Engineer: The target is a DUF4333 domain-containing protein from Actinomycetes: MSADSLEDQLADALEKDVGQRPDKVECSGDLEGEVGAEQRCSLTAGPDELGVDVTVTEVDGTDVDFDYVVDQMP

The starting nanobody, numbered sequentially along its chain, is: QVQLQESGGGLVQAGGSLRLSCAASGTTLRFFAVGWYRQAPGKEREFVAAIYANGNTDYADSVKGRFTISRDNAKNTVYLQMNSLKPEDTAVYYCAVSRYSRSGSSEPEYWGQGTQVTVSS

The two are predicted to dock like this:
């Protein structure tokens, strides 16, 4: 999954889960399509900049499911 | 940089009510899990209630139906409404912030200073 696609999908997931789309999501690179693959991203929401760790939880063909953890460090 | 300030504690008679507040600075609470914990003298700190970024809540069995956790994102504050208070609810109450994941909660990373709740019979 490309960084751009990950950024969009992460923003969609946050909007769905939290009820508010972040102003910006930036990821450090691509997300490999294998369970346990990780990527570091950041989000911007108003005056706050937060870190996000992404981990692949399931792969089904071309579909990649992930979990994320939001923290205080972008 | 994250700071949590509890308030609303005090002395109340059994059967009474209190509302605790936890105001945060240095972050927005919207993307995190926020919980209340309590510690009575000579006991370990125990979980009371949590509210997650997705709005789901969780309660210890001992407080279900009596306590309600809620969040006001505009005020960056989490509340614990405590009704039908009992002497065994006497403790220092702490709010804490945890990282939120879609699959669950992590251990708390930031703690407030605590507010005393005393319930007399």
């Amino acid at each position: 999954m490309s960084a751009d696609s990950l950024e969009d999908q992460l923003a969609d997931a946050l909007e769905k889960d939290v009820g508010q789309r972040p102003d910006k999501v930036e990821c450090s690179g691509d997300l490999e399509g294998e369970v346990g693959a990780e990527q570091r991203c950041s989000l911007t929401a108003g005056p706050d900049e937060l870190g996000v760790d992404v981990t692949v939880t399931e792969v089904d063909g071309t579909d990649v499911d992930f979990d994320y953890v939001v923290d205080q460090m972008p | 940089q994250v700071q949590l300030q509890e308030s609303g504690g005090g002395l109340v008679q059994a059967g009474g009510s209190l509302r605790l507040s936890c105001a945060a600075s240095g972050t927005t609470l919207r993307f995190f899990a926020v919980g209340w914990y309590r510690q009575a003298p000579g006991k370990e700190r125990e979980f009371v209630a949590a509210i997650y970024a997705n709005g789901n809540t969780d309660y210890a069995d001992s407080v279900k139906g009596r306590f309600t956790i809620s969040r006001d994102n505009a005020k960056n504050t989490v509340y614990l409404q405590m009704n039908s208070l009992k002497p065994e609810d006497t403790a220092v109450y702490y709010c804490a912030v945890s990282r939120y994941s879609r699959s669950g909660s992590s251990e708390p990373e930031y703690w407030g200073q605590g507010t005393q709740v005393t319930v007399s019979s």

Analyst: All structures and binding effects here are computed, and would need experiments to confirm them.

Engineer: If F32Y goes into the binder, is the complex predicted to be more or less stable?

Analyst: Less stable. The binder's F32, in CDR1, lies against the target's L50, V70, D71 and Q72. With tyrosine, no reliable binding arrangement emerges. The added hydroxyl may fit poorly beside the nonpolar leucine and valine. The starting design remains the parent sequence, the best so far.

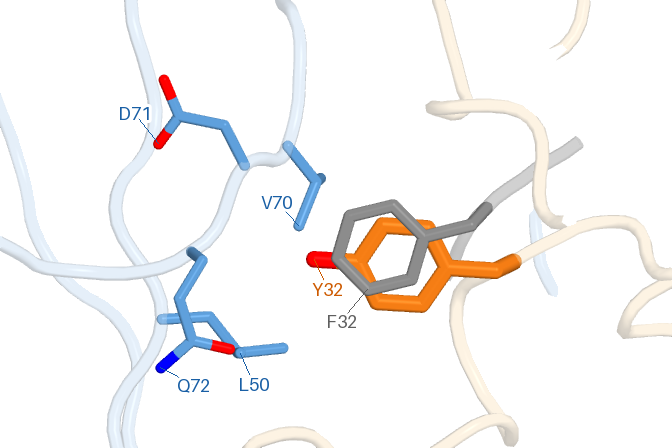
Close-up of F32Y with target L50, V70, D71 and Q72, showing the old side chain in gray, the new one in orange and the target's residues in blue. In every panel, a dashed line is a polar contact in that particular model; the discussion ignores those that don't recur across predictions.

Engineer: How does R102A look for binding?

Analyst: Poor; predicted binding deteriorates. In CDR3, R102 forms a salt bridge with the target's D17, rests against its D67 and Y68, and makes a backbone hydrogen bond to D67. Alanine has neither the charge nor the reach, which probably explains why the binder's placement becomes uncertain.

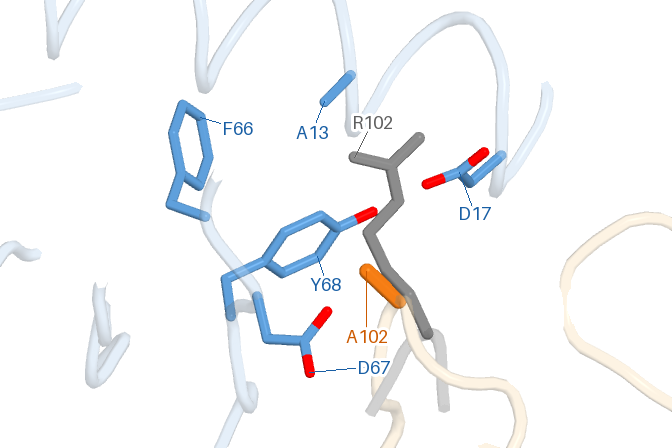
R102A beside target D17, F66, D67 and Y68.

Engineer: Describe the predicted binding consequence of R30Y.

Analyst: Decline. R30, in CDR1, leans on the target's V18 and Q20 and hydrogen-bonds to Q20. The tyrosine variant has no dependable modelled position, so the cause is unclear.

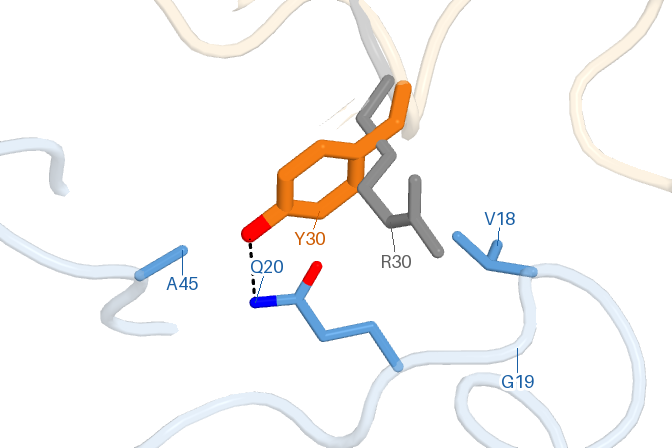
R30Y beside target V18, G19, Q20 and A45.

Engineer: Would T27M make the modelled complex more or less stable?

Analyst: About equally stable. The CDR1 threonine hydrogen-bonds to the target's Q72, while methionine simply rests against it. One contact seems to compensate for the other, and the parent sequence keeps threonine.

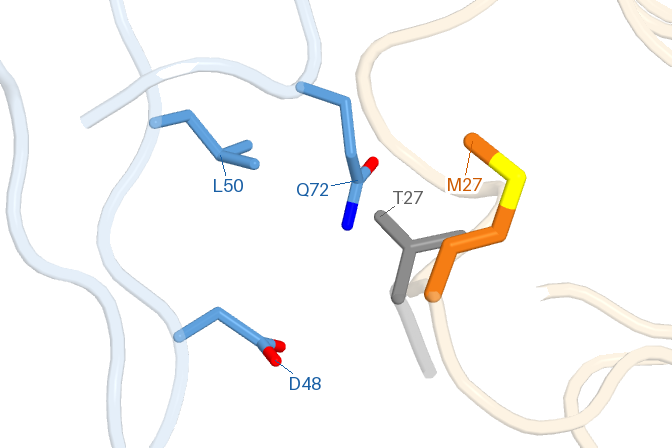
T27M near target D48, L50 and Q72.

Engineer: What is the outlook for Y100F?

Analyst: Poor, with weaker binding expected. Y100, in CDR3, makes a backbone-to-backbone hydrogen bond with the target's V70. Phenylalanine could make the same bond, so that contact doesn't explain why the variant lacks a convincing docked structure.

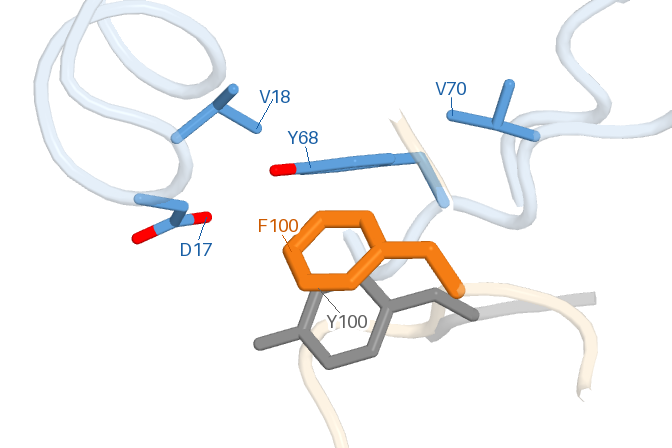
Y100F with target D17, V18, Y68 and V70.

Engineer: What is the predicted effect of S106Y on binding, in brief?

Analyst: Large improvement. This CDR3 serine has no steady contact with the target, whereas tyrosine reaches the target's V69. A broad ring covering a nonpolar side chain plausibly supplies the gain. Elsewhere, the binder's F31 picks up target L14, while its R30 and R102 stop nestling against target Q20 and Y68, respectively. S106Y joins the parent sequence.

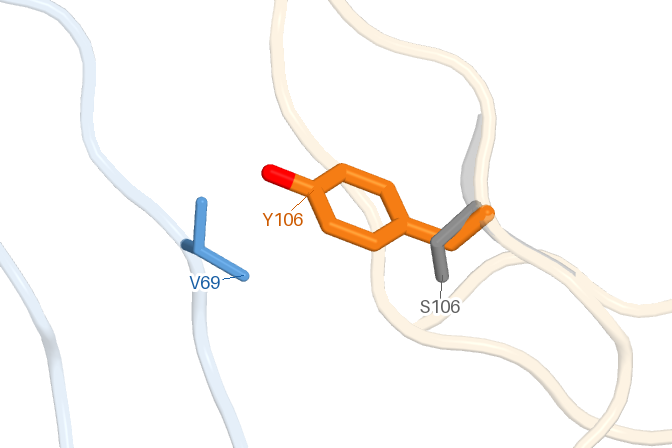
S106Y beside target V69.

Engineer: With F31V in that new parent sequence, is the predicted complex more or less stable?

Analyst: Much less stable. F31, in CDR1, sits among the target's L14, V18, L43, A45, L50 and V70, a hydrophobic pocket between helix and strands. Valine is probably too small to fill it, and no trustworthy arrangement is found.

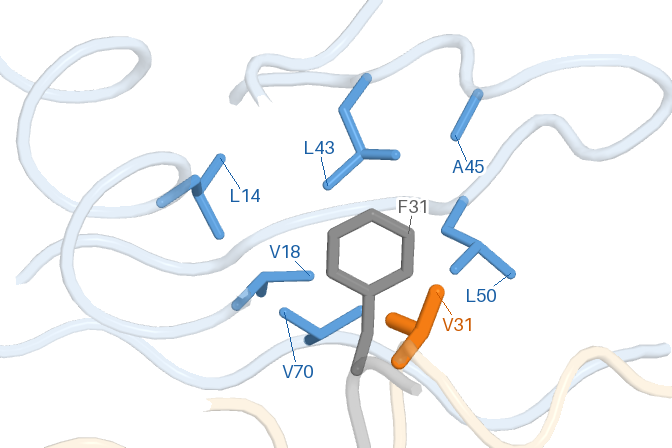
F31V among target L14, V18, L43, A45, L50 and V70.

Engineer: How does F31L look?

Analyst: Very poor; computed binding falls sharply, again without a well-defined complex. Leucine is larger than valine and still hydrophobic, so the pocket appears to need more than a greasy side chain, probably the ring's size and flat shape. F31 stays.

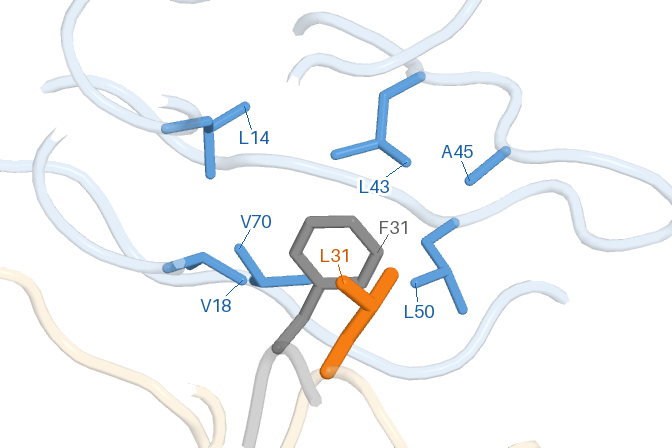
F31L among target L14, V18, L43, A45, L50 and V70.

Engineer: Sum up the predicted binding consequence of T27Q.

Analyst: Steep decline. Threonine's hydrogen bond to the target's Q72 gives way to an uncertain complex. Glutamine can also hydrogen-bond, and the similarly long methionine is tolerated in the starting design, so neither the contacts nor size explains this.

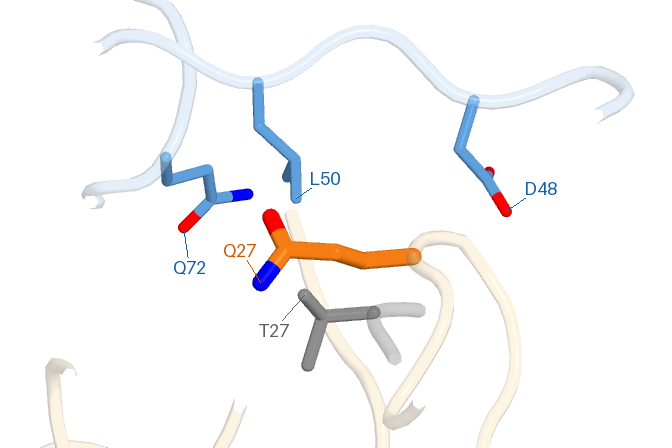
T27Q near target D48, L50 and Q72.

Engineer: If Y100W goes in, is the complex expected to be more or less stable?

Analyst: Much more stable. In the current parent sequence, Y100 lies against the target's Y68. Tryptophan keeps that contact and extends to D17 on the target's helix, although the binder's R102 and S103 lose backbone hydrogen bonds to target D67. The larger ring may bridge helix and strand better, which fits the smaller phenylalanine doing worse than tyrosine. Y100W is carried forward with S106Y.

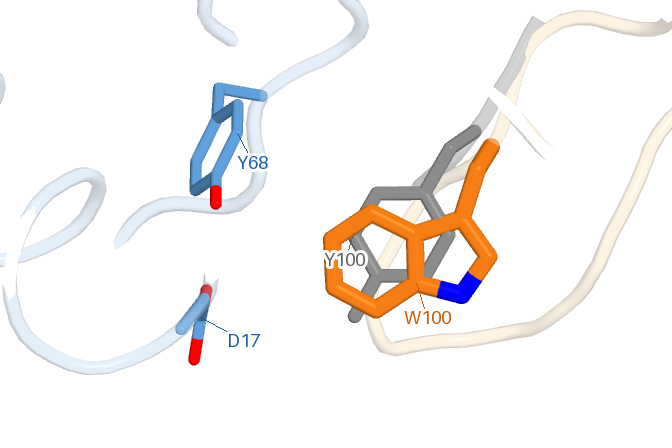
Y100W with target D17 and Y68.

Engineer: How does R102K look for binding?

Analyst: Very poor; predicted binding deteriorates greatly. Lysine lies along the target's D67 and Y68, hydrogen-bonds to the backbone of its F66 and makes a backbone bond to D67. But arginine's salt bridge to target D17 disappears, as does the contact of the binder's N54 with D17. Positive charge alone seems insufficient; arginine's longer reach and forked tip probably matter.

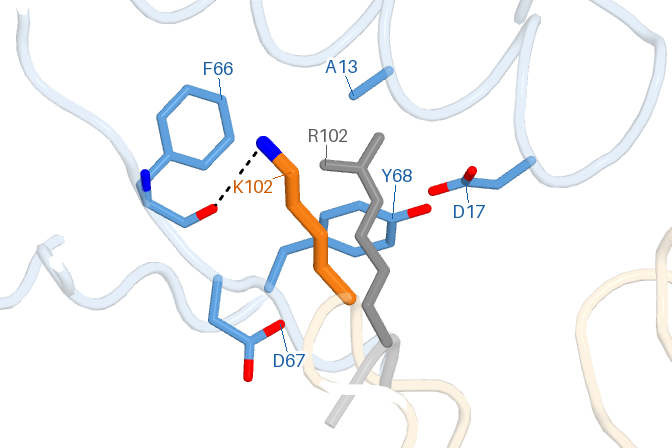
R102K beside target D17, F66, D67 and Y68.

Engineer: A verdict on the predicted effect of R99P?

Analyst: Decline. R99, in CDR3, stretches across the target's V69 and D71, while proline only grazes V69 and V70. The binder's N54 also leaves target D17. The shorter side chain covers less of the strand and removes a positive charge near an aspartate, and either could contribute.

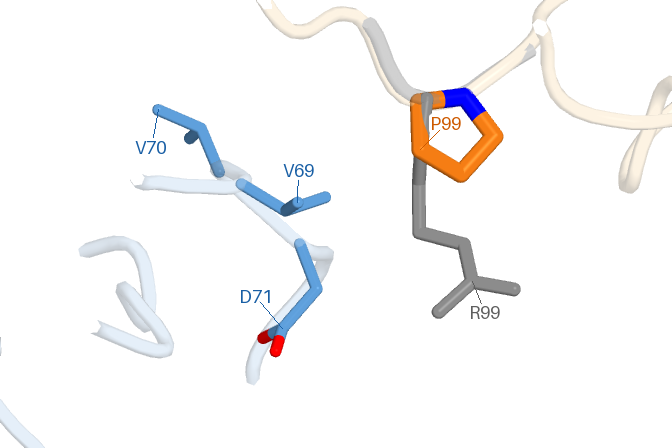
R99P with target V69, V70 and D71.

Engineer: Would F32M leave the modelled complex more or less stable?

Analyst: Less stable. Methionine keeps phenylalanine's contacts with the target's L50, V70 and D71 but loses Q72. The binder's F31 shifts from target L14 and V70 toward P22, and its N54 leaves D17, while its T28 and W100 gain target L50 and V18, respectively. The flexible chain may support the loop less well.

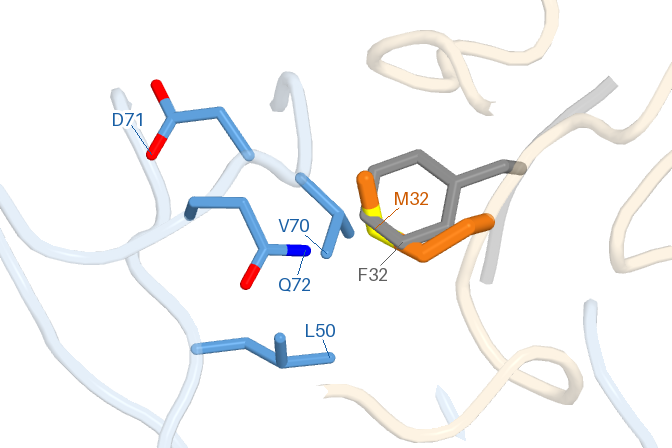
F32M with target L50, V70, D71 and Q72.

Engineer: What is the outlook for Y110W?

Analyst: Unremarkable, with predicted binding about unchanged. Either ring at this CDR3 position rests against the target's Q72. With tryptophan, the binder's F32 loses target Q72 and its N54 loses D17. The extra bulk finds no new partner, and the parent sequence keeps tyrosine.

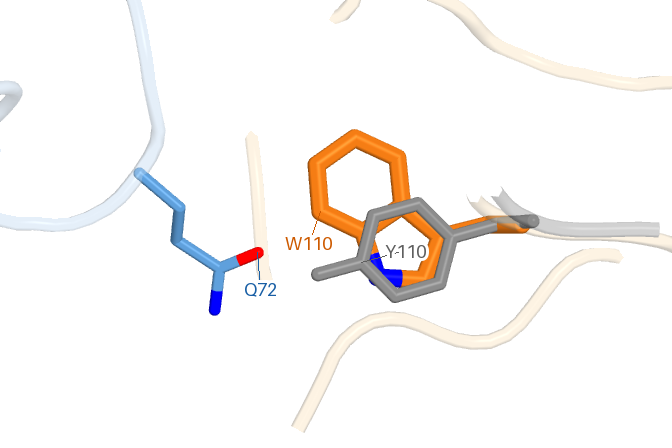
Y110W beside target Q72.

Engineer: Briefly, what is the computed binding consequence of S101F?

Analyst: Severe decline. This CDR3 serine just brushes the target's D67, Y68 and V69, and phenylalanine leaves the complex poorly defined. Light contact need not mean free space: a ring here may crowd the strand or distort the loop.

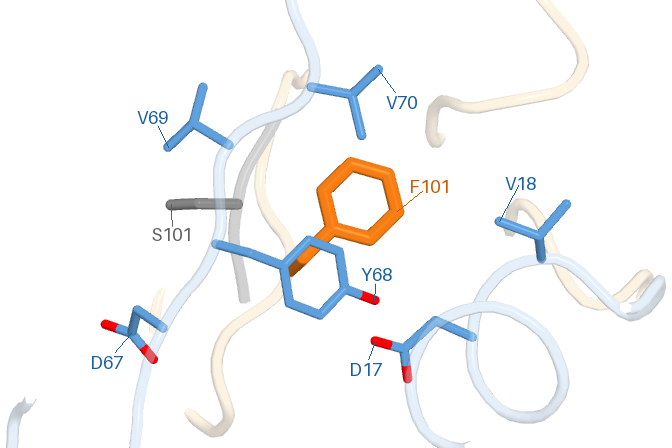
S101F near target D17, V18, D67, Y68, V69 and V70.

Engineer: With R99M, is the predicted complex more or less stable?

Analyst: Much less stable. Arginine lies over the target's V69 and D71, but methionine yields no credible placement. It offers length without charge, so together with proline it suggests that a positive group near D71 matters.

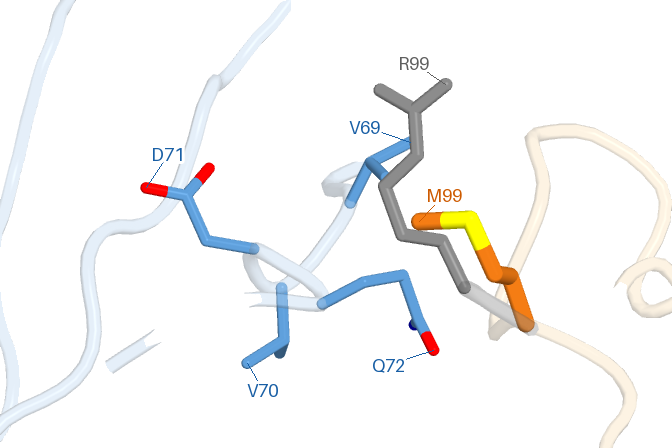
R99M with target V69, V70, D71 and Q72.

Engineer: How does R102Y look for binding?

Analyst: Very poor; binding is expected to weaken greatly. Tyrosine cannot replace the salt bridge to the target's D17, and the binder finds no settled position. Alanine, lysine and tyrosine all point toward a specific need for arginine.

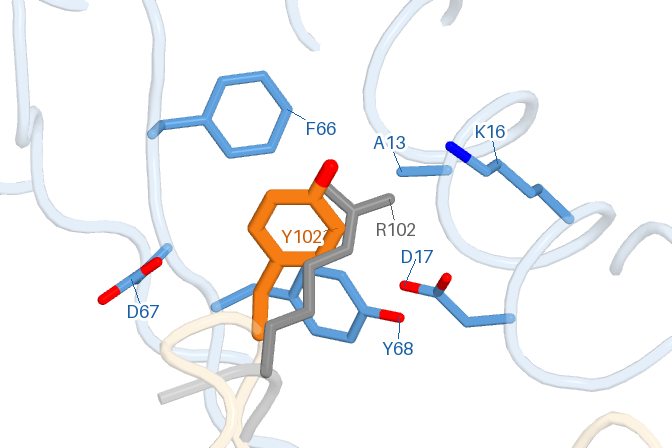
R102Y near target K16, D17, F66, D67 and Y68.

Engineer: Now that the parent sequence carries S106Y+Y100W, what is the predicted binding effect of R30Y?

Analyst: Negligible. Tyrosine keeps arginine's contacts with the target's V18 and Q20 but loses the hydrogen bond to Q20. Meanwhile, the binder's T28 goes from touching target D48 to hydrogen-bonding with it. The same mutation hurts the starting design, so the revised CDR3 may make this position more forgiving. R30 stays.

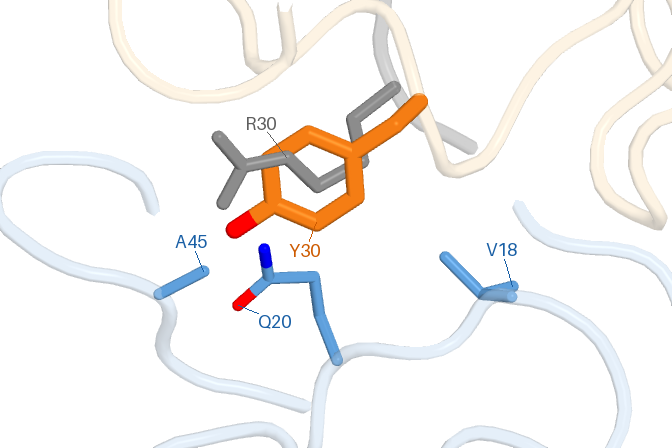
R30Y beside target V18, Q20 and A45.

Engineer: If F32L goes in, is the modelled complex more or less stable?

Analyst: More stable. Leucine keeps the target's L50, V70 and Q72 and gives up D71. The binder's framework V2 now meets target M73, its T27 hydrogen bond moves to the backbone of target Q72, and its T28 trades packing against D48 for A45. The binder's R30 loses its hydrogen bond to target Q20. A compact, branched side chain may seat CDR1 better than a ring or a flexible methionine. F32L is kept.

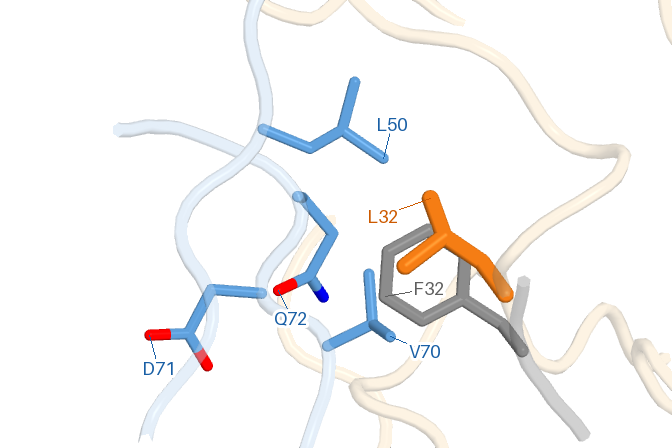
F32L with target L50, V70, D71 and Q72.

Engineer: Which design is best overall?

Analyst: F32L+Y100W+S106Y, which has a confidently modelled interface and is predicted to bind far better than the start: QVQLQESGGGLVQAGGSLRLSCAASGTTLRFLAVGWYRQAPGKEREFVAAIYANGNTDYADSVKGRFTISRDNAKNTVYLQMNSLKPEDTAVYYCAVSRWSRSGSYEPEYWGQGTQVTVSS

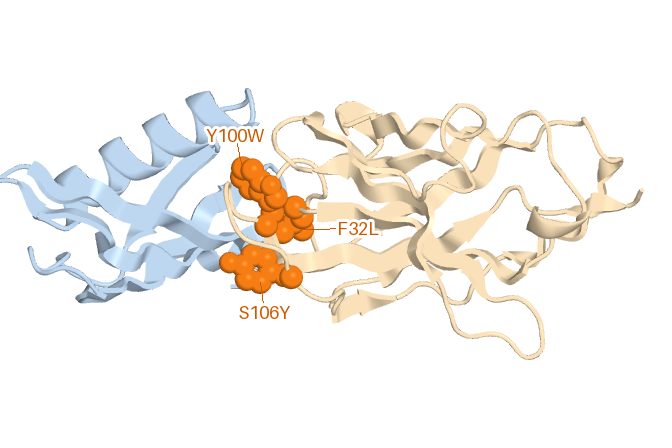
The whole final complex, with the target in pale blue, the binder in pale orange and the side chains that differ from the start as orange spheres.

Engineer: What does this target want from a binder?

Analyst: The predictions favor hydrophobic contact across its helix and strands, flanked by arginines. In CDR1, that means phenylalanine at 31, finally lying against target V18, P22, L43 and A45, and leucine at 32 against target L50 and V70. In CDR3, they favor tryptophan at 100, touching target V18 and Y68 and pairing backbones with V70, and tyrosine at 106 over target V69. R99 covers target V69 and D71, while R102 ends up forming salt bridges with target D17 and D67.

They argue against shrinking the binder's F31, replacing R99 or R102, or putting a bulky ring at 101. Glutamine at 27, tyrosine or methionine at 32 and phenylalanine at 100 are also disfavored. Position 110 accepts either tyrosine or tryptophan, while tolerance at 30 appears to depend on the rest of the interface.